# Side-chain swaps in a nanobody against an archaeal DNA-binding protein

The target was the double-stranded DNA-binding protein from Thermoprotei archaeon.

Target sequence: MSEDKSLELLRKKKLLELQMKLLEKQLREKEPKISPKKILESVLTPKAKEILREARRQYPEATERVIEILANYVVEKGIKKIDGVTLYNIFLNLGLPVRIETKIVYKSRGEVKSIRELLKNKED

Starting nanobody (VHH), numbered sequentially rather than by an antibody scheme: DVQLVESGGGSVQAGGSLRLSCAASGRTIGIFRMAWFRQAPGKEREFVVAINKLSGATSYADSVKGRFTISVDNAKDTVYLQMNSLKPEDTAVYYCAAFDFDIEGLKLKNYWGLGTQVTVSS

Modelled complex:
């Protein structure tokens, strides 16, 4: 008899706990959320953003999948910063090596200018 | 905390076909590569096929190229191995493997299924 009442109290306590957990979940789902992708952008260094831009150019569909993976990891693990070397290695280990174009410098009369600087002028 | 469950194994005569499935459950969002390995009695486990779920790239062992095809159903987190023109030499326990990248440690994490038996008789 007292065992039956104790078991019933345990069931009621457990049910209340489950109801409270479900309510907490529903309230979290209704609140506005910052997109994981925006959080990812906030932790990328300028060099990492350059790597990501190149990855999107070279692997458009795969990179969107990688962005989803990274955004989930950043939120789940509370990652605060991803630099360019780290992002480069992440893509490499995922089988998506990001090729960084070798800059060709033209040397004339002792001056050295990057191809990037020449292209900025659009004087071709 | 990924679980892999293989199915579709069984017995078949030489020249026949089987389709293996590997269903992944748990935290699967980071799984980027899946593969099949096999182990015949008294032999070491050997690579059969892999697919990179991000790029779609596939890699097949020479012994199965042209006969086996890997595919994925991302909606079900399931990969399939279509095995055609089966030979007695394909008799083995087939294991599914999944690869997750842990970005905190820049390390790969591996997950293995328990395997499914494939028996090909003459």
């Amino acid at each position: 008899m007292s065992e039956d009442k104790s078991l019933e109290l345990l069931r009621k306590k457990k049910l209340l706990e489950l109801q409270m957990k479900l309510l907490e979940k529903q309230l979290r789902e209704k609140e506005p959320k910052i997109s994981p992708k925006k959080i990812l952008e906030s932790v990328l260094t300028p060099k990492a953003k350059e790597i990501l831009r190149e990855a999107r150019r070279q692997y458009p569909e795969a990179t969107e999948r990688v962005i989803e993976i990274l955004a989930n990891y950043v939120v789940e693990k509370g990652i605060k910063k991803i630099d360019g070397v780290t992002l480069y290695n992440i893509f490499l280990n995922l089988g998506l090596p990001v090729r960084i174009e070798t800059k060709i410098v033209y040397k004339s009369r002792g001056e050295v200018k990057s191809i990037r600087e020449l292209l900025k002028n659009k004087e071709d | 905390d990924v679980q892999l469950v293989e199915s579709g194994g069984g017995s078949v005569q030489a020249g026949g076909s089987l389709r293996l499935s590997c269903a992944a459950s748990g935290r699967t969002i980071g799984i980027f590569r899946m593969a099949w390995f096999r182990q015949a009695p008294g032999k070491e486990r050997e690579f059969v096929v892999a697919i990179n779920k991000l790029s779609g790239a596939t890699s097949y062992a020479d012994s199965v190229k042209g006969r086996f095809t890997i595919s994925v159903d991302n909606a079900k987190d399931t990969v399939y191995l279509q095995m055609n023109s089966l030979k007695p030499e394909d008799t083995a326990v087939y294991y599914c493997a999944a690869f997750d990248f842990d970005i905190e440690g820049l390390k790969l994490k591996n997950y293995w299924g328990l395997g499914t038996q494939v028996t090909v008789s003459s």

Every structure and binding outcome here was computed, not measured, so read each as a prediction.

## 1. L54->F

L54->F left the nanobody a weaker predicted binder. In CDR2, L54 had nestled against target R65, V66, L94 and L96, whereas the phenylalanine variant could not be placed reliably on the target. Both side chains are hydrophobic, so I suspect the trouble was the ring's size and flat shape. The starting design remained the incumbent.

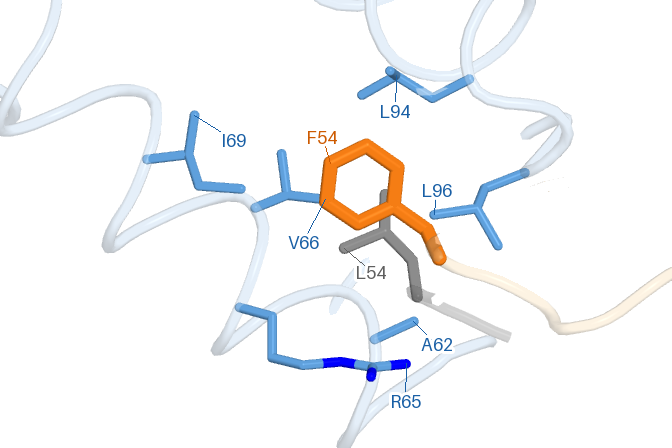
L54->F is shown with the old side chain in gray, the new one in orange, and target residues including R65, V66, L94 and L96 in blue. Each close-up shows one of several predicted models, with close polar atoms joined by dashes; the text goes by what most predictions agree on, which may be fewer bonds.

## 2. F32->W

After F32->W, the nanobody was predicted to bind tighter, and this variant became the incumbent. The CDR1 residue lay against target L94 both before and after the swap.

The contacts that changed were in CDR3. Binder F101 gained packing with target I69, L70 and Y73 while leaving N93, and binder I103 lost target L70. The larger indole may have nudged the neighboring loop, seating F101 better on the target's hydrophobic helical surface.

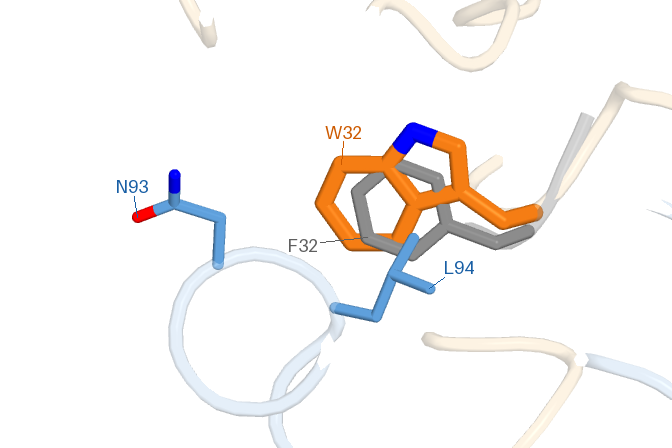
F32->W is shown beside target N93 and L94.

## 3. F101->W

Against the target, the F101->W variant was predicted to perform far worse than the incumbent, and it was dropped. Binder F101 had sat among target I69, L70, Y73, I90 and L94, but with tryptophan no dependable binding mode emerged. A site already well filled by phenylalanine probably had no room for an indole, even though the same swap had helped at binder position 32.

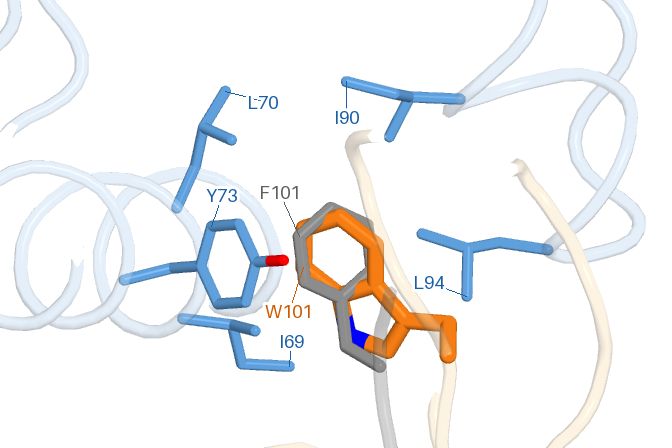
F101->W is shown among target I69, L70, Y73, I90 and L94.

## 4. R27->Y + N52->G + L54->D

The computed verdict on R27->Y + N52->G + L54->D was sharply reduced binding, so the incumbent stayed. Binder R27 in CDR1 had formed a salt bridge with target E76. In CDR2, N52 had hydrogen-bonded to the backbone of target L94, and L54 had rested against target R65, L94 and L96.

The variant had no trustworthy placement. Losing a positive charge, removing an amide and putting a carboxylate beside leucines could each have hurt, and their effects could not be separated.

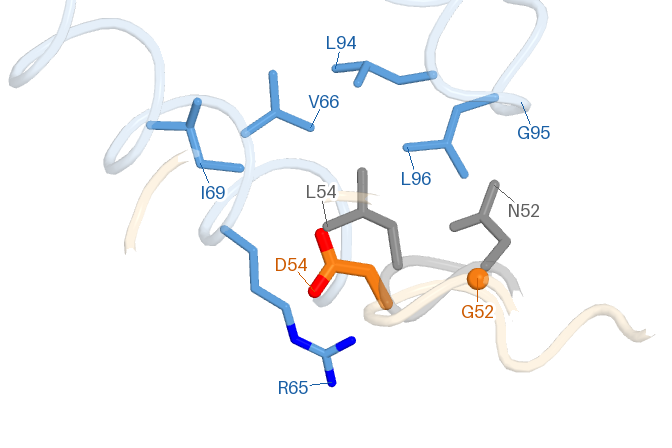
L54->D and N52->G are overlaid on the incumbent's pose near target R65, L94, G95 and L96.

## 5. N52->Y

I'd call N52->Y a heavy loser for predicted binding, and it was not kept. Binder N52 had offered a compact amide to the backbone of target L94, and with tyrosine the complex became uncertain. Tyrosine can hydrogen-bond too, but its hydroxyl sits much farther out on a rigid ring, which probably made it a poor substitute so close to the target's main chain.

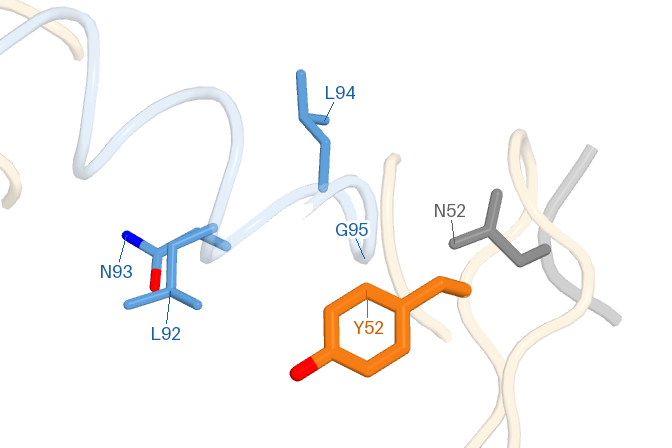
N52->Y is shown with target L92, N93, L94 and G95.

## 6. S55->P

S55->P left the nanobody a much weaker binder in the prediction, so serine stayed. This CDR2 residue had only grazed target G95 and L96, yet the proline variant found no convincing fit. Such light contacts did not explain the drop. Proline restricts the backbone and lacks an amide hydrogen, so it may have distorted the loop carrying binder N52 and L54.

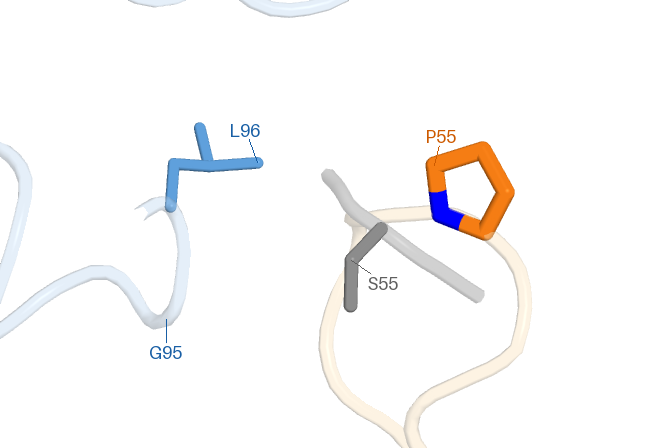
S55->P is overlaid on the incumbent's pose beside target G95 and L96.

## 7. L54->F

After L54->F, this time with binder W32 present, the nanobody was expected to bind far more loosely than the incumbent. The leucine had contacted target R65, L94 and L96, and the ring again left the binding mode unresolved. Losing in both backgrounds suggested that this patch suited a branched aliphatic side chain better than a phenyl ring. L54 was retained.

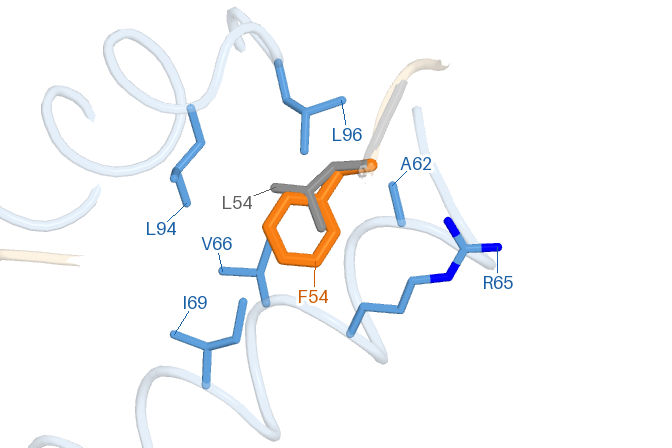
L54->F is overlaid on the incumbent's pose near target R65, V66, L94 and L96.

## 8. R27->G + F101->T + G105->F

The R27->G + F101->T + G105->F variant performed far worse than the incumbent in modeled binding and was discarded. Binder R27 had paired with target E76, binder F101 had covered the hydrophobic patch around target L70 and I90, and G105 in CDR3 had just brushed target N93.

No reliable complex was obtained. The missing charge, the smaller and more polar threonine, and bulk in place of a flexible glycine were all plausible causes, but none was isolated.

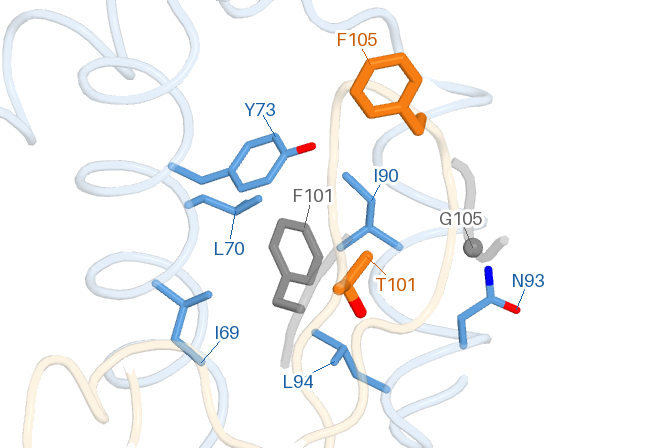
F101->T and G105->F are overlaid on the incumbent's pose near target L70, Y73, I90 and N93.

## 9. I29->R

The predicted verdict on I29->R was greatly reduced binding, and the incumbent held. In CDR1, I29 had leaned on target E68 and N72. An arginine might look like a natural partner for that glutamate, but the variant had no well-defined position on the target. My reading is that the site favored compact packing, which a long, charged side chain could not supply.

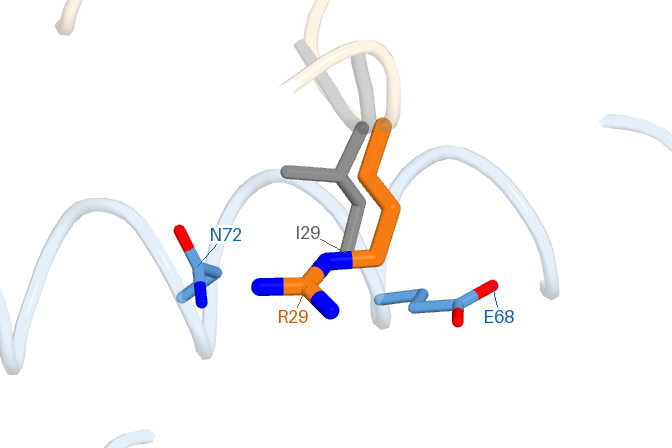
I29->R is overlaid on the incumbent's pose beside target E68 and N72.

## 10. I103->M

I'd call I103->M a big winner for predicted binding, and the variant became the incumbent. In CDR3, I103 had hydrogen-bonded through its backbone to target Y73 and lain against Y73 and I90. Methionine kept all of this and also reached target I82, in a loop, while binder I29 lost its contact with target E68.

Methionine is longer and more flexible than isoleucine, and it probably extended into hydrophobic space that the branched side chain had left empty.

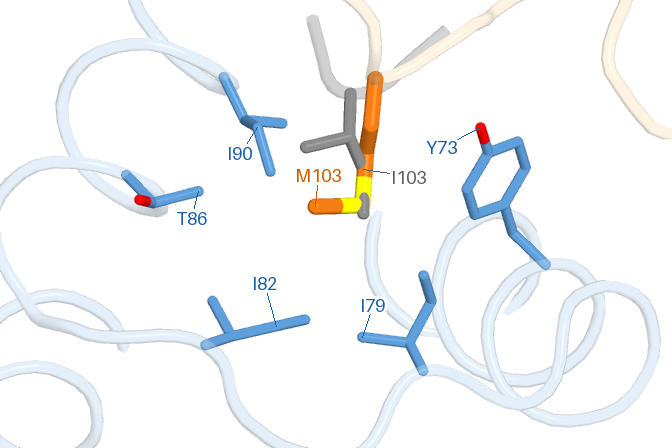
I103->M is shown among target Y73, I79, I82, T86 and I90.

## 11. L108->H

L108->H left the nanobody a far weaker predicted binder, and the variant was set aside. In CDR3, L108 had made no lasting contact with the target, whereas histidine lay against target N93 and hydrogen-bonded to it.

Binder M103 also gained target L70, but binder F101 picked up target N93 while losing I69, L70 and Y73. That reversed the packing changes seen with F32->W. The new hydrogen bond apparently did not compensate for unseating the phenylalanine.

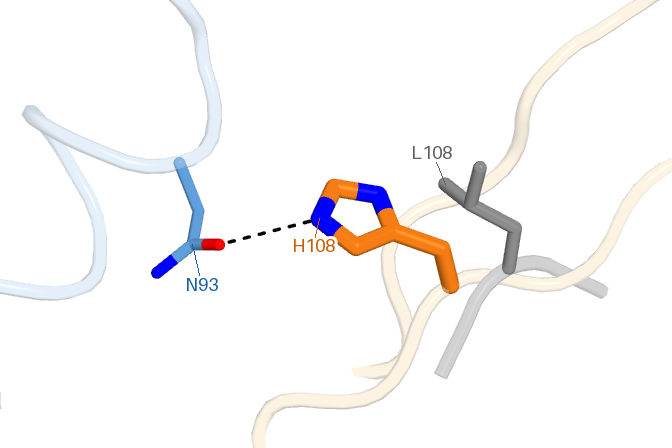
L108->H is shown beside target N93.

## 12. L106->V + L108->H + N110->Q

After L106->V + L108->H + N110->Q, the nanobody was expected to bind tighter, and all three CDR3 swaps joined the incumbent. Binder L106 had only skimmed target N89, I90 and N93. Neither binder L108 nor N110 had touched the target consistently, and none of the replacements did.

The contacts did not explain the gain, and no single swap could be credited. Histidine at 108 had been costly alone, so its effect seemed to depend on its neighbors, perhaps through the shape of the loop.

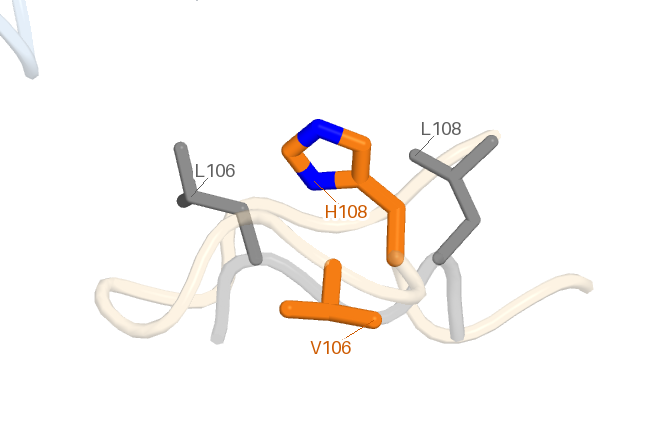
L106->V and L108->H are shown with the old binder overlaid on the new pose and no target residue close enough to draw.

## 13. S55->P + F99->I + F101->L

Against the target, the S55->P + F99->I + F101->L variant was computed to perform far worse than the incumbent, which stayed. Binder S55 had lightly touched target G95 and L96, F99 in CDR3 had lacked a regular target partner, and binder F101 had occupied the hydrophobic patch.

The variant could not be positioned with any certainty. Leucine may have underfilled that patch, but S55->P had already been damaging alone, so this said little about either CDR3 swap.

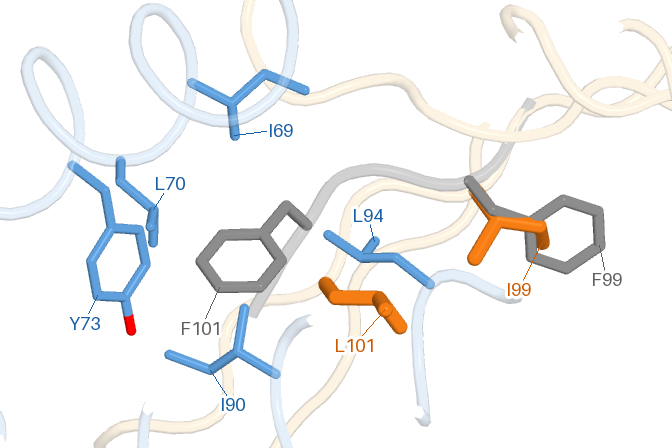
F101->L and F99->I are overlaid on the incumbent's pose near target I69, L70, Y73, I90 and L94.

## 14. R27->K

The modeled verdict on R27->K was essentially unchanged binding, and the incumbent kept its arginine. Binder R27 had made a salt bridge with target E76 and a hydrogen bond to target N72. Lysine preserved only the salt bridge, which suggested that the positive charge mattered more than arginine's extra hydrogen bonding.

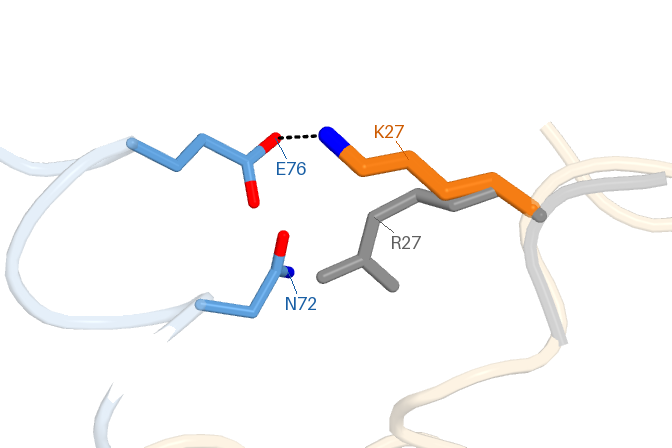
R27->K is shown with target N72 and E76.

## 15. N52->G + F101->E + D102->Y

I'd call N52->G + F101->E + D102->Y a loser by a wide margin for predicted binding, and it was not carried forward. Binder N52 had hydrogen-bonded to the backbone of target L94, and D102 in CDR3 to target Y73, while binder F101 had filled the hydrophobic patch.

No credible arrangement emerged for the variant. Burying a glutamate among nonpolar side chains is usually expensive, but either of the other swaps could also have contributed.

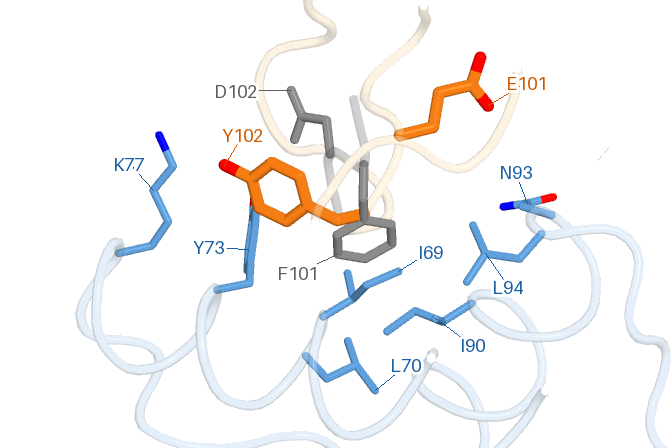
F101->E and D102->Y are overlaid on the incumbent's pose near target L70, Y73, K77, I90 and L94.

## The final design and what the predictions favored

The best design was variant 12, carrying F32->W + I103->M + L106->V + L108->H + N110->Q. It was predicted to bind far better than the start, with a confidently modeled interface.

Final sequence: DVQLVESGGGSVQAGGSLRLSCAASGRTIGIWRMAWFRQAPGKEREFVVAINKLSGATSYADSVKGRFTISVDNAKDTVYLQMNSLKPEDTAVYYCAAFDFDMEGVKHKQYWGLGTQVTVSS

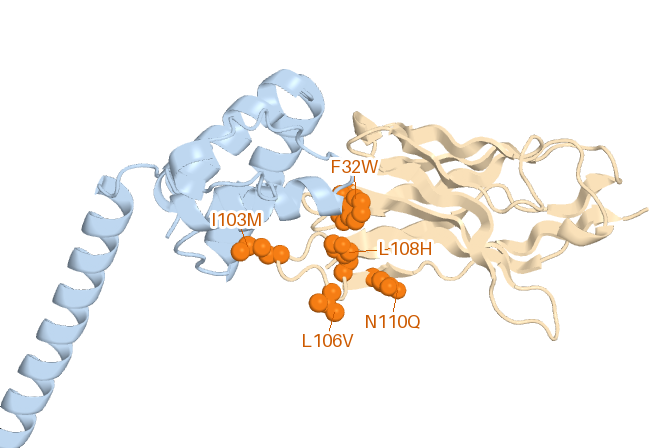
The whole final complex is shown with the target in pale blue, the binder in pale orange, and side chains that differ from the start as orange spheres.

The predictions favored a closely fitted hydrophobic center. Binder F101 lay against target I69, L70, Y73, I90 and L94. Flexible binder M103 met target Y73 and I90 and reached a loop isoleucine, I79 in the final model and I82 earlier. Target L94 was also flanked by the binder's large aromatic W32 and aliphatic L54.

Around that center, they favored a positive charge at binder position 27 facing target E76, and binder I29 against target N72. Hydrogen bonds ran from binder N52 to the backbone of target L94, and from binder D102 and the M103 backbone to target Y73.

On the binder, they argued against tryptophan at 101, phenylalanine at 54, tyrosine at 52, proline at 55 and arginine at 29. A new polar contact with target N93 also looked like a poor trade when it came at the expense of binder F101's hydrophobic packing.